Scientist: The target is a Spo0A C-terminal domain-containing protein from Lachnospiraceae, possibly just one domain of it: MNPEKKQKIEKNLRIIAKREGITPEEVKSEIGRAVSYAMKSSDPKVQHFWNSFPCEGDSPTVEEVIAYLAEKLSKEIW

The starting binder is a nanobody: QVQLQESGGGLVQPGGSLRLSCAASGTSVDSLYMGWYRQAPGKERELVASIFVNYIKDYAESVEGRFTISRDNVKNTLYLQMNSLKPEDTAMYYCRDFLSDSWGQGTQVTVSS

Predicted starting complex, target first:
Amino acid sequence: MNPEKKQKIEKNLRIIAKREGITPEEVKSEIGRAVSYAMKSSDPKVQHFWNSFPCEGDSPTVEEVIAYLAEKLSKEIW
Amino acid sequence: QVQLQESGGGLVQPGGSLRLSCAASGTSVDSLYMGWYRQAPGKERELVASIFVNYIKDYAESVEGRFTISRDNVKNTLYLQMNSLKPEDTAMYYCRDFLSDSWGQGTQVTVSS
């Protein structure tokens, strides 16, 4: 992942955490739980999304999901 | 099989407010990433606001400061609070779930004096 892109995501997570009155680790953990739940969807379109997801490891990281969605949505005339 | 149903549209005078709702139902409903789009007659559908896991909200420049997206994960309902409405906000408003690529049928918002 591009270091500048990763740094922007980490900065945004800290901004969210300060706004919510919790730690950046808690924000990231909550997003990770939401991602894990979504990955268990029985909807074929959602399963296709995850099967096509470009992750470096065995499963997507929170940062990878955020980066991918931002890029994908900009291509759909955001 | 996510199904989305919008409501809350109507006729309102300039400067008025409306709150749109989008109820999500079906098996395997997820709430990871959702958004509101609008389409005025003769124009392309445009993204108005999006929300990722209640934390990351983004808005079209034309509505920033006037519209607020939010979500109730218990009710699986997406909201769009629209304040300070202008005639140019007149459009059919659609709810979208990005991962399932599901769309609602739309709710009409008309801002006219």

Where do they meet?

Colleague: On a mostly helical surface, where hydrophobic target residues such as Ile31, Trp50, Leu69 and Leu73 lie among charged ones such as Glu30 and Glu76. Numbering runs sequentially along each chain, not by an antibody scheme. The structures and binding outcomes are all computational predictions from a model of each variant's interface, not measurements.

Scientist: What does swapping the binder's Tyr55 to Val do, in CDR2?

Colleague: It ranks lower. Tyrosine lies against the target's Ile16, Glu20, Val27, Glu30 and Ile31, with a hydrogen bond to Glu30 and a backbone one to Arg19. The variant cannot be placed reliably, but valine is probably too short to span that patch.

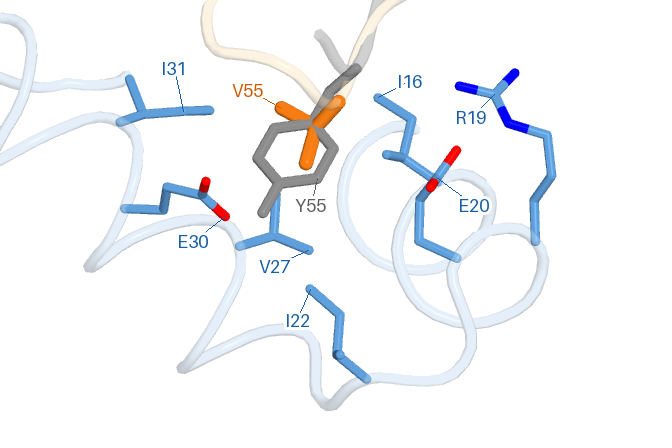
Tyr55 to Val, with the old side chain gray, the new one orange, and target residues including Glu30 and Ile31 blue. The close-ups each come from a single predicted structure, whose polar contacts are dashed; only those that persist from model to model count as bonds in the text.

Scientist: And its neighbor, Ile56 to Val?

Colleague: The ranking holds about level. The shorter side chain trades the target's Ile16 and Ile66 for Trp78, while binder Asp30 leaves target Ala38. Isoleucine stays.

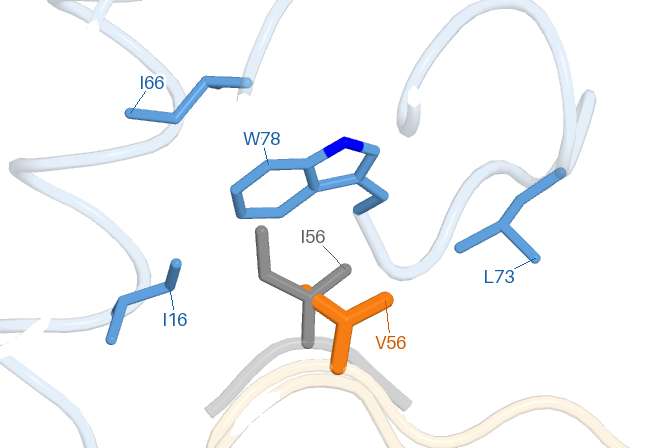
Ile56 to Val, with target Ile16, Ile66 and Trp78.

Scientist: What about Val53 to Ser with Asp58 to Ile, both in CDR2?

Colleague: They perform about the same in silico and are not kept. Serine retains target Ile31 but loses Ala34. Position 58 gives up packing and a hydrogen bond with target Trp78 for a hydrophobic contact with Leu73, so gains and losses may cancel.

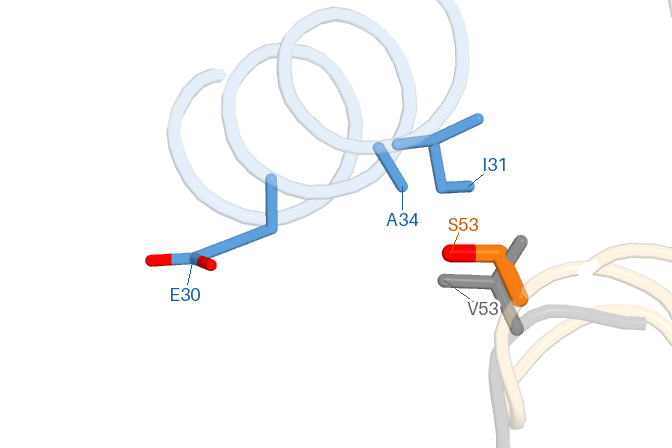
Val53 to Ser, with target Glu30, Ile31 and Ala34.

Scientist: In CDR3, Phe98 to Tyr?

Colleague: Predicted binding is essentially unchanged. Either ring rests on target Leu73, and the added hydroxyl finds no hydrogen-bond partner. Some contacts shift elsewhere, but phenylalanine remains.

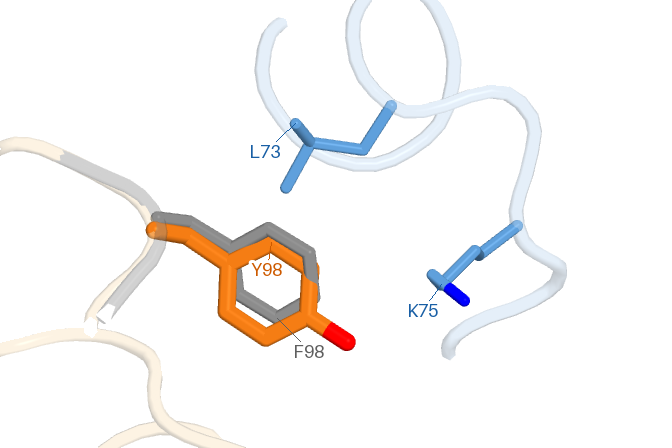
Phe98 to Tyr, beside target Leu73 and Lys75.

Scientist: Arg96 to Gln, in the same loop?

Colleague: That ranks about the same, so the starting sequence is still the working design. Arginine only grazes target Glu76 and glutamine has no lasting partner, suggesting there is little to lose here.

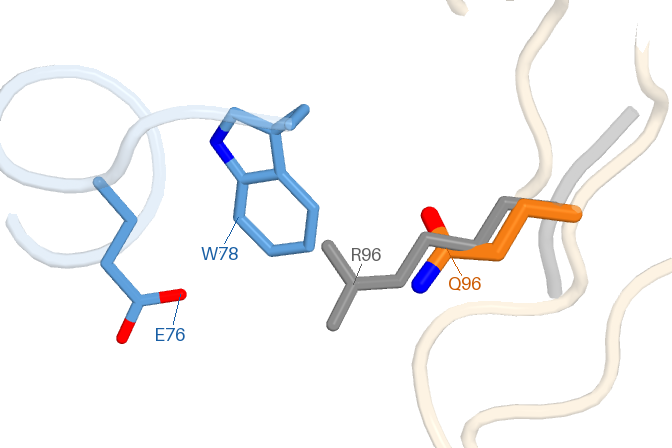
Arg96 to Gln, with target Glu76 and Trp78.

Scientist: How about Tyr33 to Ser in CDR1, with Phe52 to Leu and Asp58 to Thr in CDR2?

Colleague: This trial outperforms the working design in silico, and all three swaps carry forward. Tyr33 covers the target's Leu69, Leu73 and Trp78, whereas serine just brushes Leu69. Position 52 keeps target Leu69 and exchanges Ile31, Val65 and Ile66 for Leu73. Thr58 lets go of target Trp78, which binder Arg96 now meets. Smaller side chains may let the loops settle better, but no single swap can take the credit.

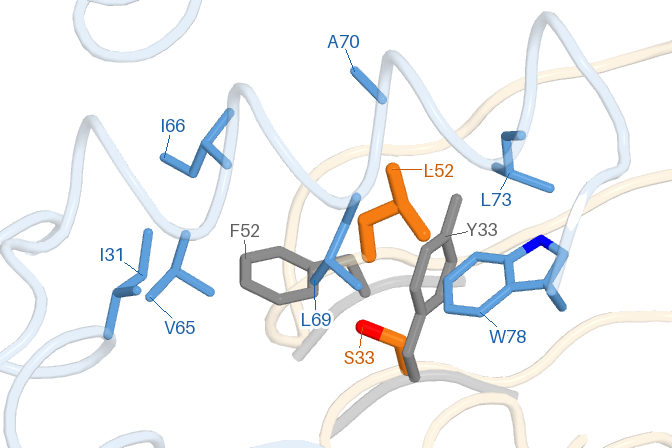
Phe52 to Leu and Tyr33 to Ser, with target Ile66, Leu69 and Leu73.

Scientist: Arg96 to Pro with Phe98 to Trp?

Colleague: Far less likely to bind, by the model. Both original residues touch target Trp78, and Phe98 also meets Leu73. The variant has no dependable structure. Proline could distort CDR3, or tryptophan could crowd the surface.

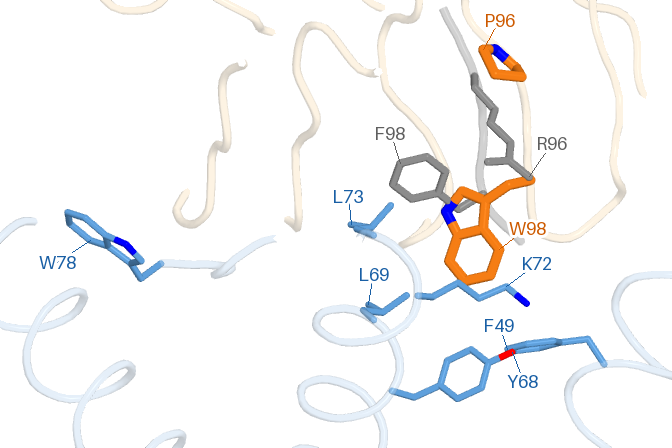
Phe98 to Trp and Arg96 to Pro, with target Leu73 and Trp78.

Scientist: Suppose CDR3 takes Arg96 to Lys, Phe98 to His and Leu99 to Asn.

Colleague: It ranks far lower, and its position on the target is uncertain. Leu99 normally nestles against the target's Val46, Phe49 and Trp50. Making both it and Phe98 more polar plausibly costs hydrophobic packing, though the three effects cannot be separated.

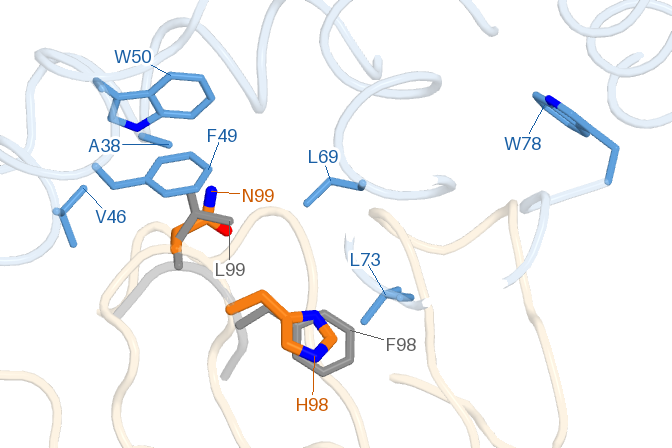
Leu99 to Asn and Phe98 to His, with target Phe49, Trp50 and Leu73.

Scientist: And Leu99 to Ala alone?

Colleague: That is predicted to destabilize the complex greatly, which singles out Leu99 as important. No trustworthy arrangement emerges, but a methyl group presumably cannot fill the space leucine occupies among target Val46, Phe49 and Trp50.

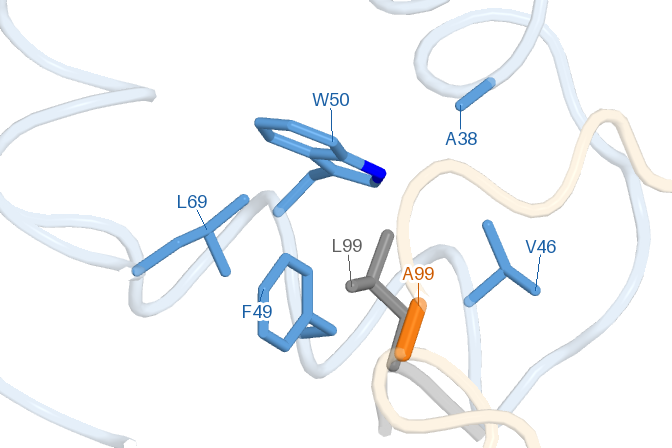
Leu99 to Ala, with target Val46, Phe49 and Trp50.

Scientist: Back in CDR2, Val53 to Thr?

Colleague: It ranks higher and joins the working design. Threonine keeps valine's branched shape, with a hydroxyl replacing a methyl. It stays on target Ile31 but loses Ile66, and binder Arg96 leaves target Trp78. These contacts do not explain the gain.

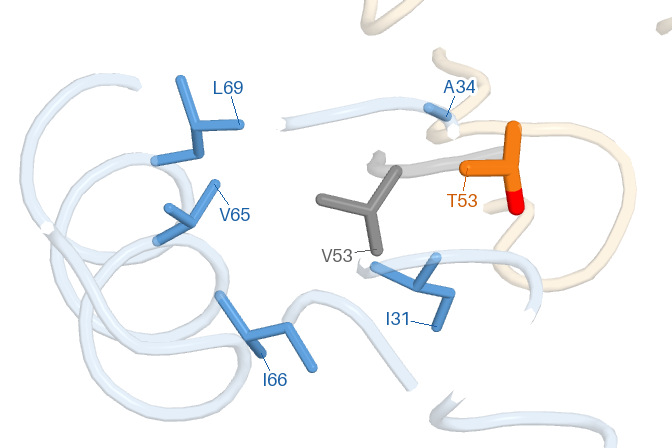
Val53 to Thr, with target Ile31, Ala34 and Ile66.

Scientist: What happens with Arg96 to Met and Leu99 to Phe?

Colleague: The pair underperforms badly in silico, with no clear placement on the target. Arg96 only skims target Leu73, while Leu99 sits against target Val46, Phe49 and Trp50. A rigid ring may not fit that hollow, although methionine could share the blame.

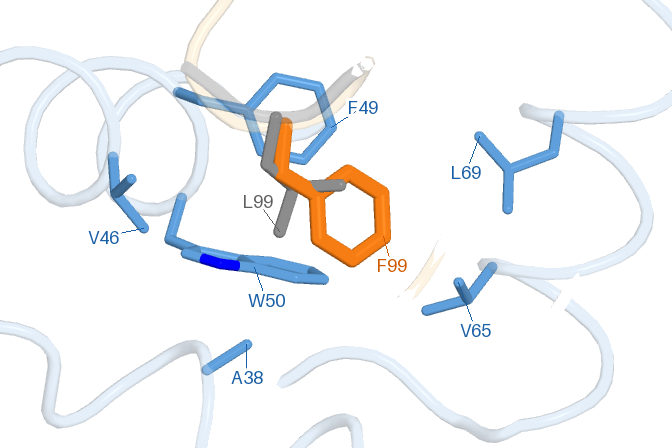
Leu99 to Phe, with target Val46, Phe49 and Trp50.

Scientist: Leu32 to Phe in CDR1, together with Leu52 to Met and Tyr55 to Gly?

Colleague: By the model, binding becomes much less likely. Beforehand, Leu32 contacts the target's Ala34, Val35 and Trp50, Leu52 meets its Leu69, and Tyr55 spans the patch around its Val27. The new contacts are unresolved. Losing tyrosine is a plausible cause, given the valine result, but is not isolated here.

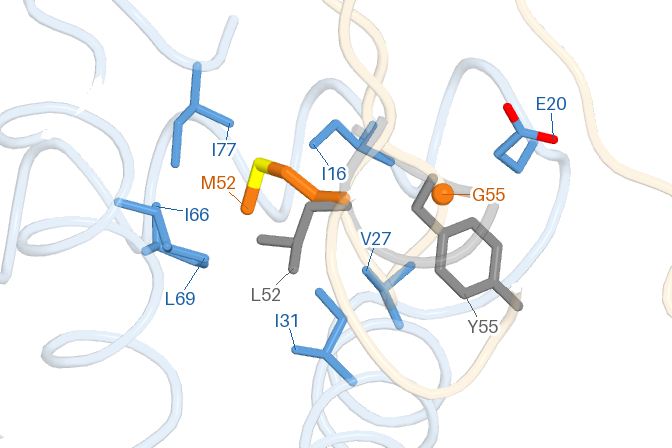
Tyr55 to Gly and Leu52 to Met, laid onto the earlier design's pose, with target Val27, Ile31 and Leu69.

Scientist: Leu32 to Val with Phe98 to Leu?

Colleague: This ranks lower. Valine holds target Val35 but no longer reaches Ala34 or Trp50, while Leu98 still meets target Leu73. Binder Arg96 also ends up near target Lys72. Both the lost packing and the neighboring positive charges may contribute.

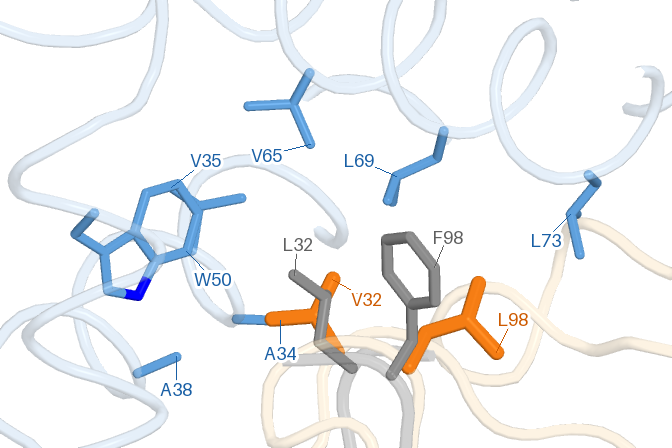
Leu32 to Val and Phe98 to Leu, with target Val35, Trp50 and Leu73.

Scientist: What if Leu32 to Phe, Leu52 to Met and Phe98 to Leu come together?

Colleague: The prediction is a strongly destabilized complex, even with Tyr55 intact. The old residues cover hydrophobic spots around target Val35, Leu69 and Leu73, and their replacements cannot be located with confidence. All remain hydrophobic, so shape probably matters too.

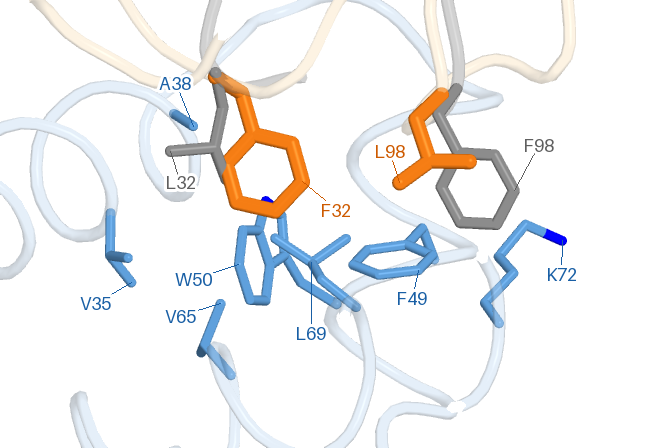
Leu32 to Phe and Phe98 to Leu, with target Val35, Trp50 and Leu69.

Scientist: Asp30 to Gly, in CDR1?

Colleague: Its rank hardly moves, and aspartate stays. A faint contact with target Ala38 becomes one with target Tyr37. Binder Ser28 gains a backbone hydrogen bond to that tyrosine, and binder Val29 meets it and target Ser41, without a net benefit.

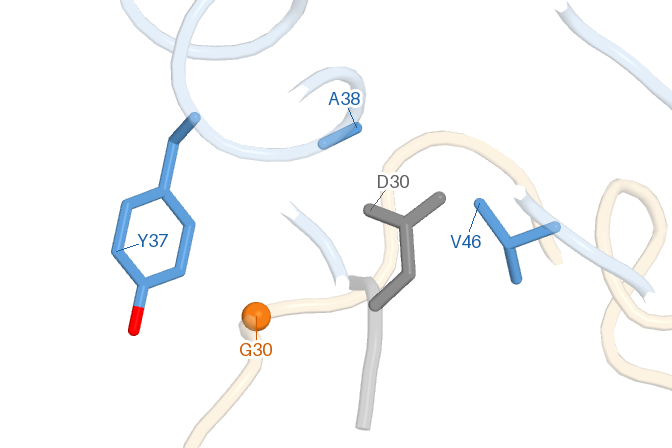
Asp30 to Gly, with target Tyr37 and Ala38.

Scientist: Val29 to Pro in CDR1, plus Ser50 to Asn in CDR2?

Colleague: Together they outperform the working design in silico, and both are kept. Asparagine rests against target Leu73, which serine scarcely reaches. Position 29 has no lasting partner on the target either way, though proline might stiffen the loop. Either swap could be responsible.

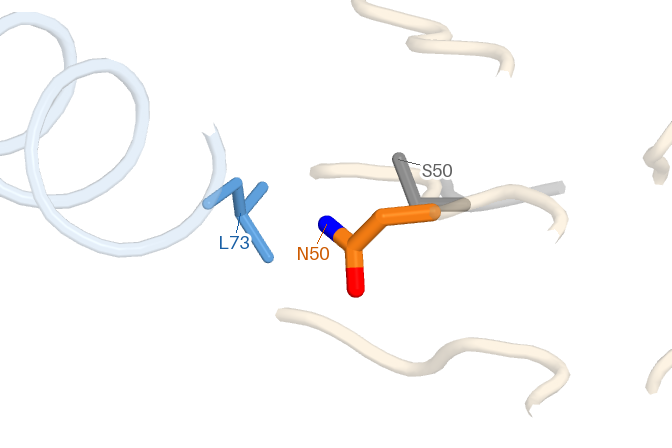
Ser50 to Asn, beside target Leu73.

Scientist: And Asn50 to Leu, Leu52 to Arg and Thr58 to Tyr, all in CDR2?

Colleague: That trial ranks far lower and yields no reliable placement. In the working design, Asn50 meets target Leu73, Thr58 grazes it, and Leu52 lies on target Ile66 and Leu69. Burying arginine's charge there is probably costly, though the other swaps may also hurt.

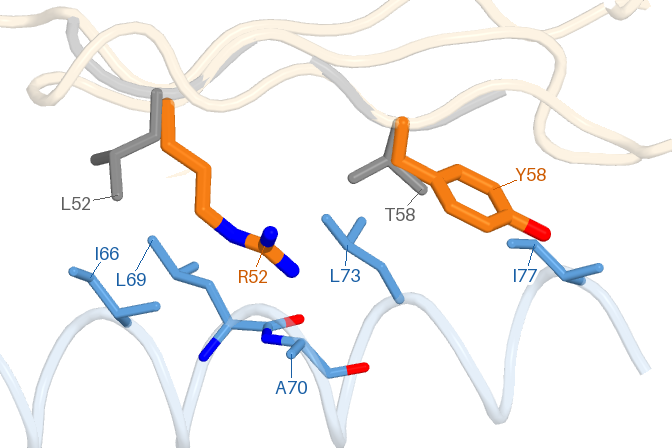
Leu52 to Arg and Thr58 to Tyr, laid onto the earlier design's pose, with target Ile66, Leu69 and Leu73.

Scientist: Which design comes out best overall?

Colleague: The one carrying Val29 to Pro, Tyr33 to Ser, Ser50 to Asn, Phe52 to Leu, Val53 to Thr and Asp58 to Thr. It ranks far above the start, with a confidently predicted interface: QVQLQESGGGLVQPGGSLRLSCAASGTSPDSLSMGWYRQAPGKERELVANILTNYIKTYAESVEGRFTISRDNVKNTLYLQMNSLKPEDTAMYYCRDFLSDSWGQGTQVTVSS

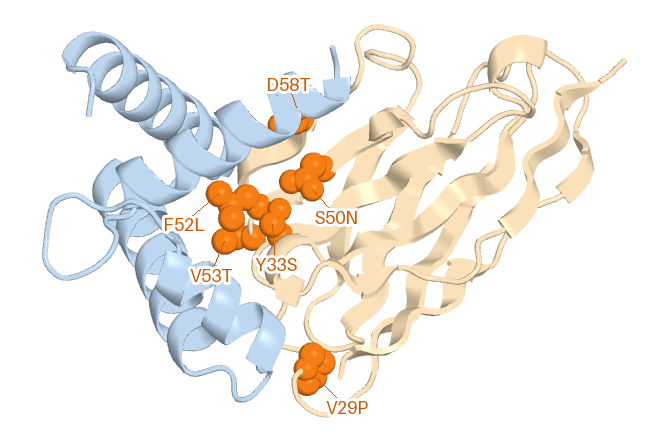
The final complex, with the target pale blue, the binder pale orange, and side chains that differ from the start as orange spheres.

Scientist: So what does this target want from a binder?

Colleague: The predictions favor hydrophobic side chains of closely matched size. Binder Leu99 sits against target Val46, Phe49 and Trp50, and Leu32 against target Ala34, Val35 and Trp50. Binder Tyr55 offers a broad ring and a hydrogen bond to target Glu30. Binder Leu52, Phe98 and Asn50 line the target helix from Ile66 to Leu73, while Thr53 meets target Ile31. In the final model, target Glu76 also forms a salt bridge with binder Arg96 and a hydrogen bond with the binder's framework Tyr37.

Binder positions 30, 56 and 58 tolerate some change, and a small residue at 33 does well alongside Leu52 and Thr58. The predictions argue most directly against shrinking Leu99 or Tyr55. Less certainly, because those swaps come in groups, they also disfavor resizing Leu32, putting a ring or polar group at 99, and placing a charge at 52.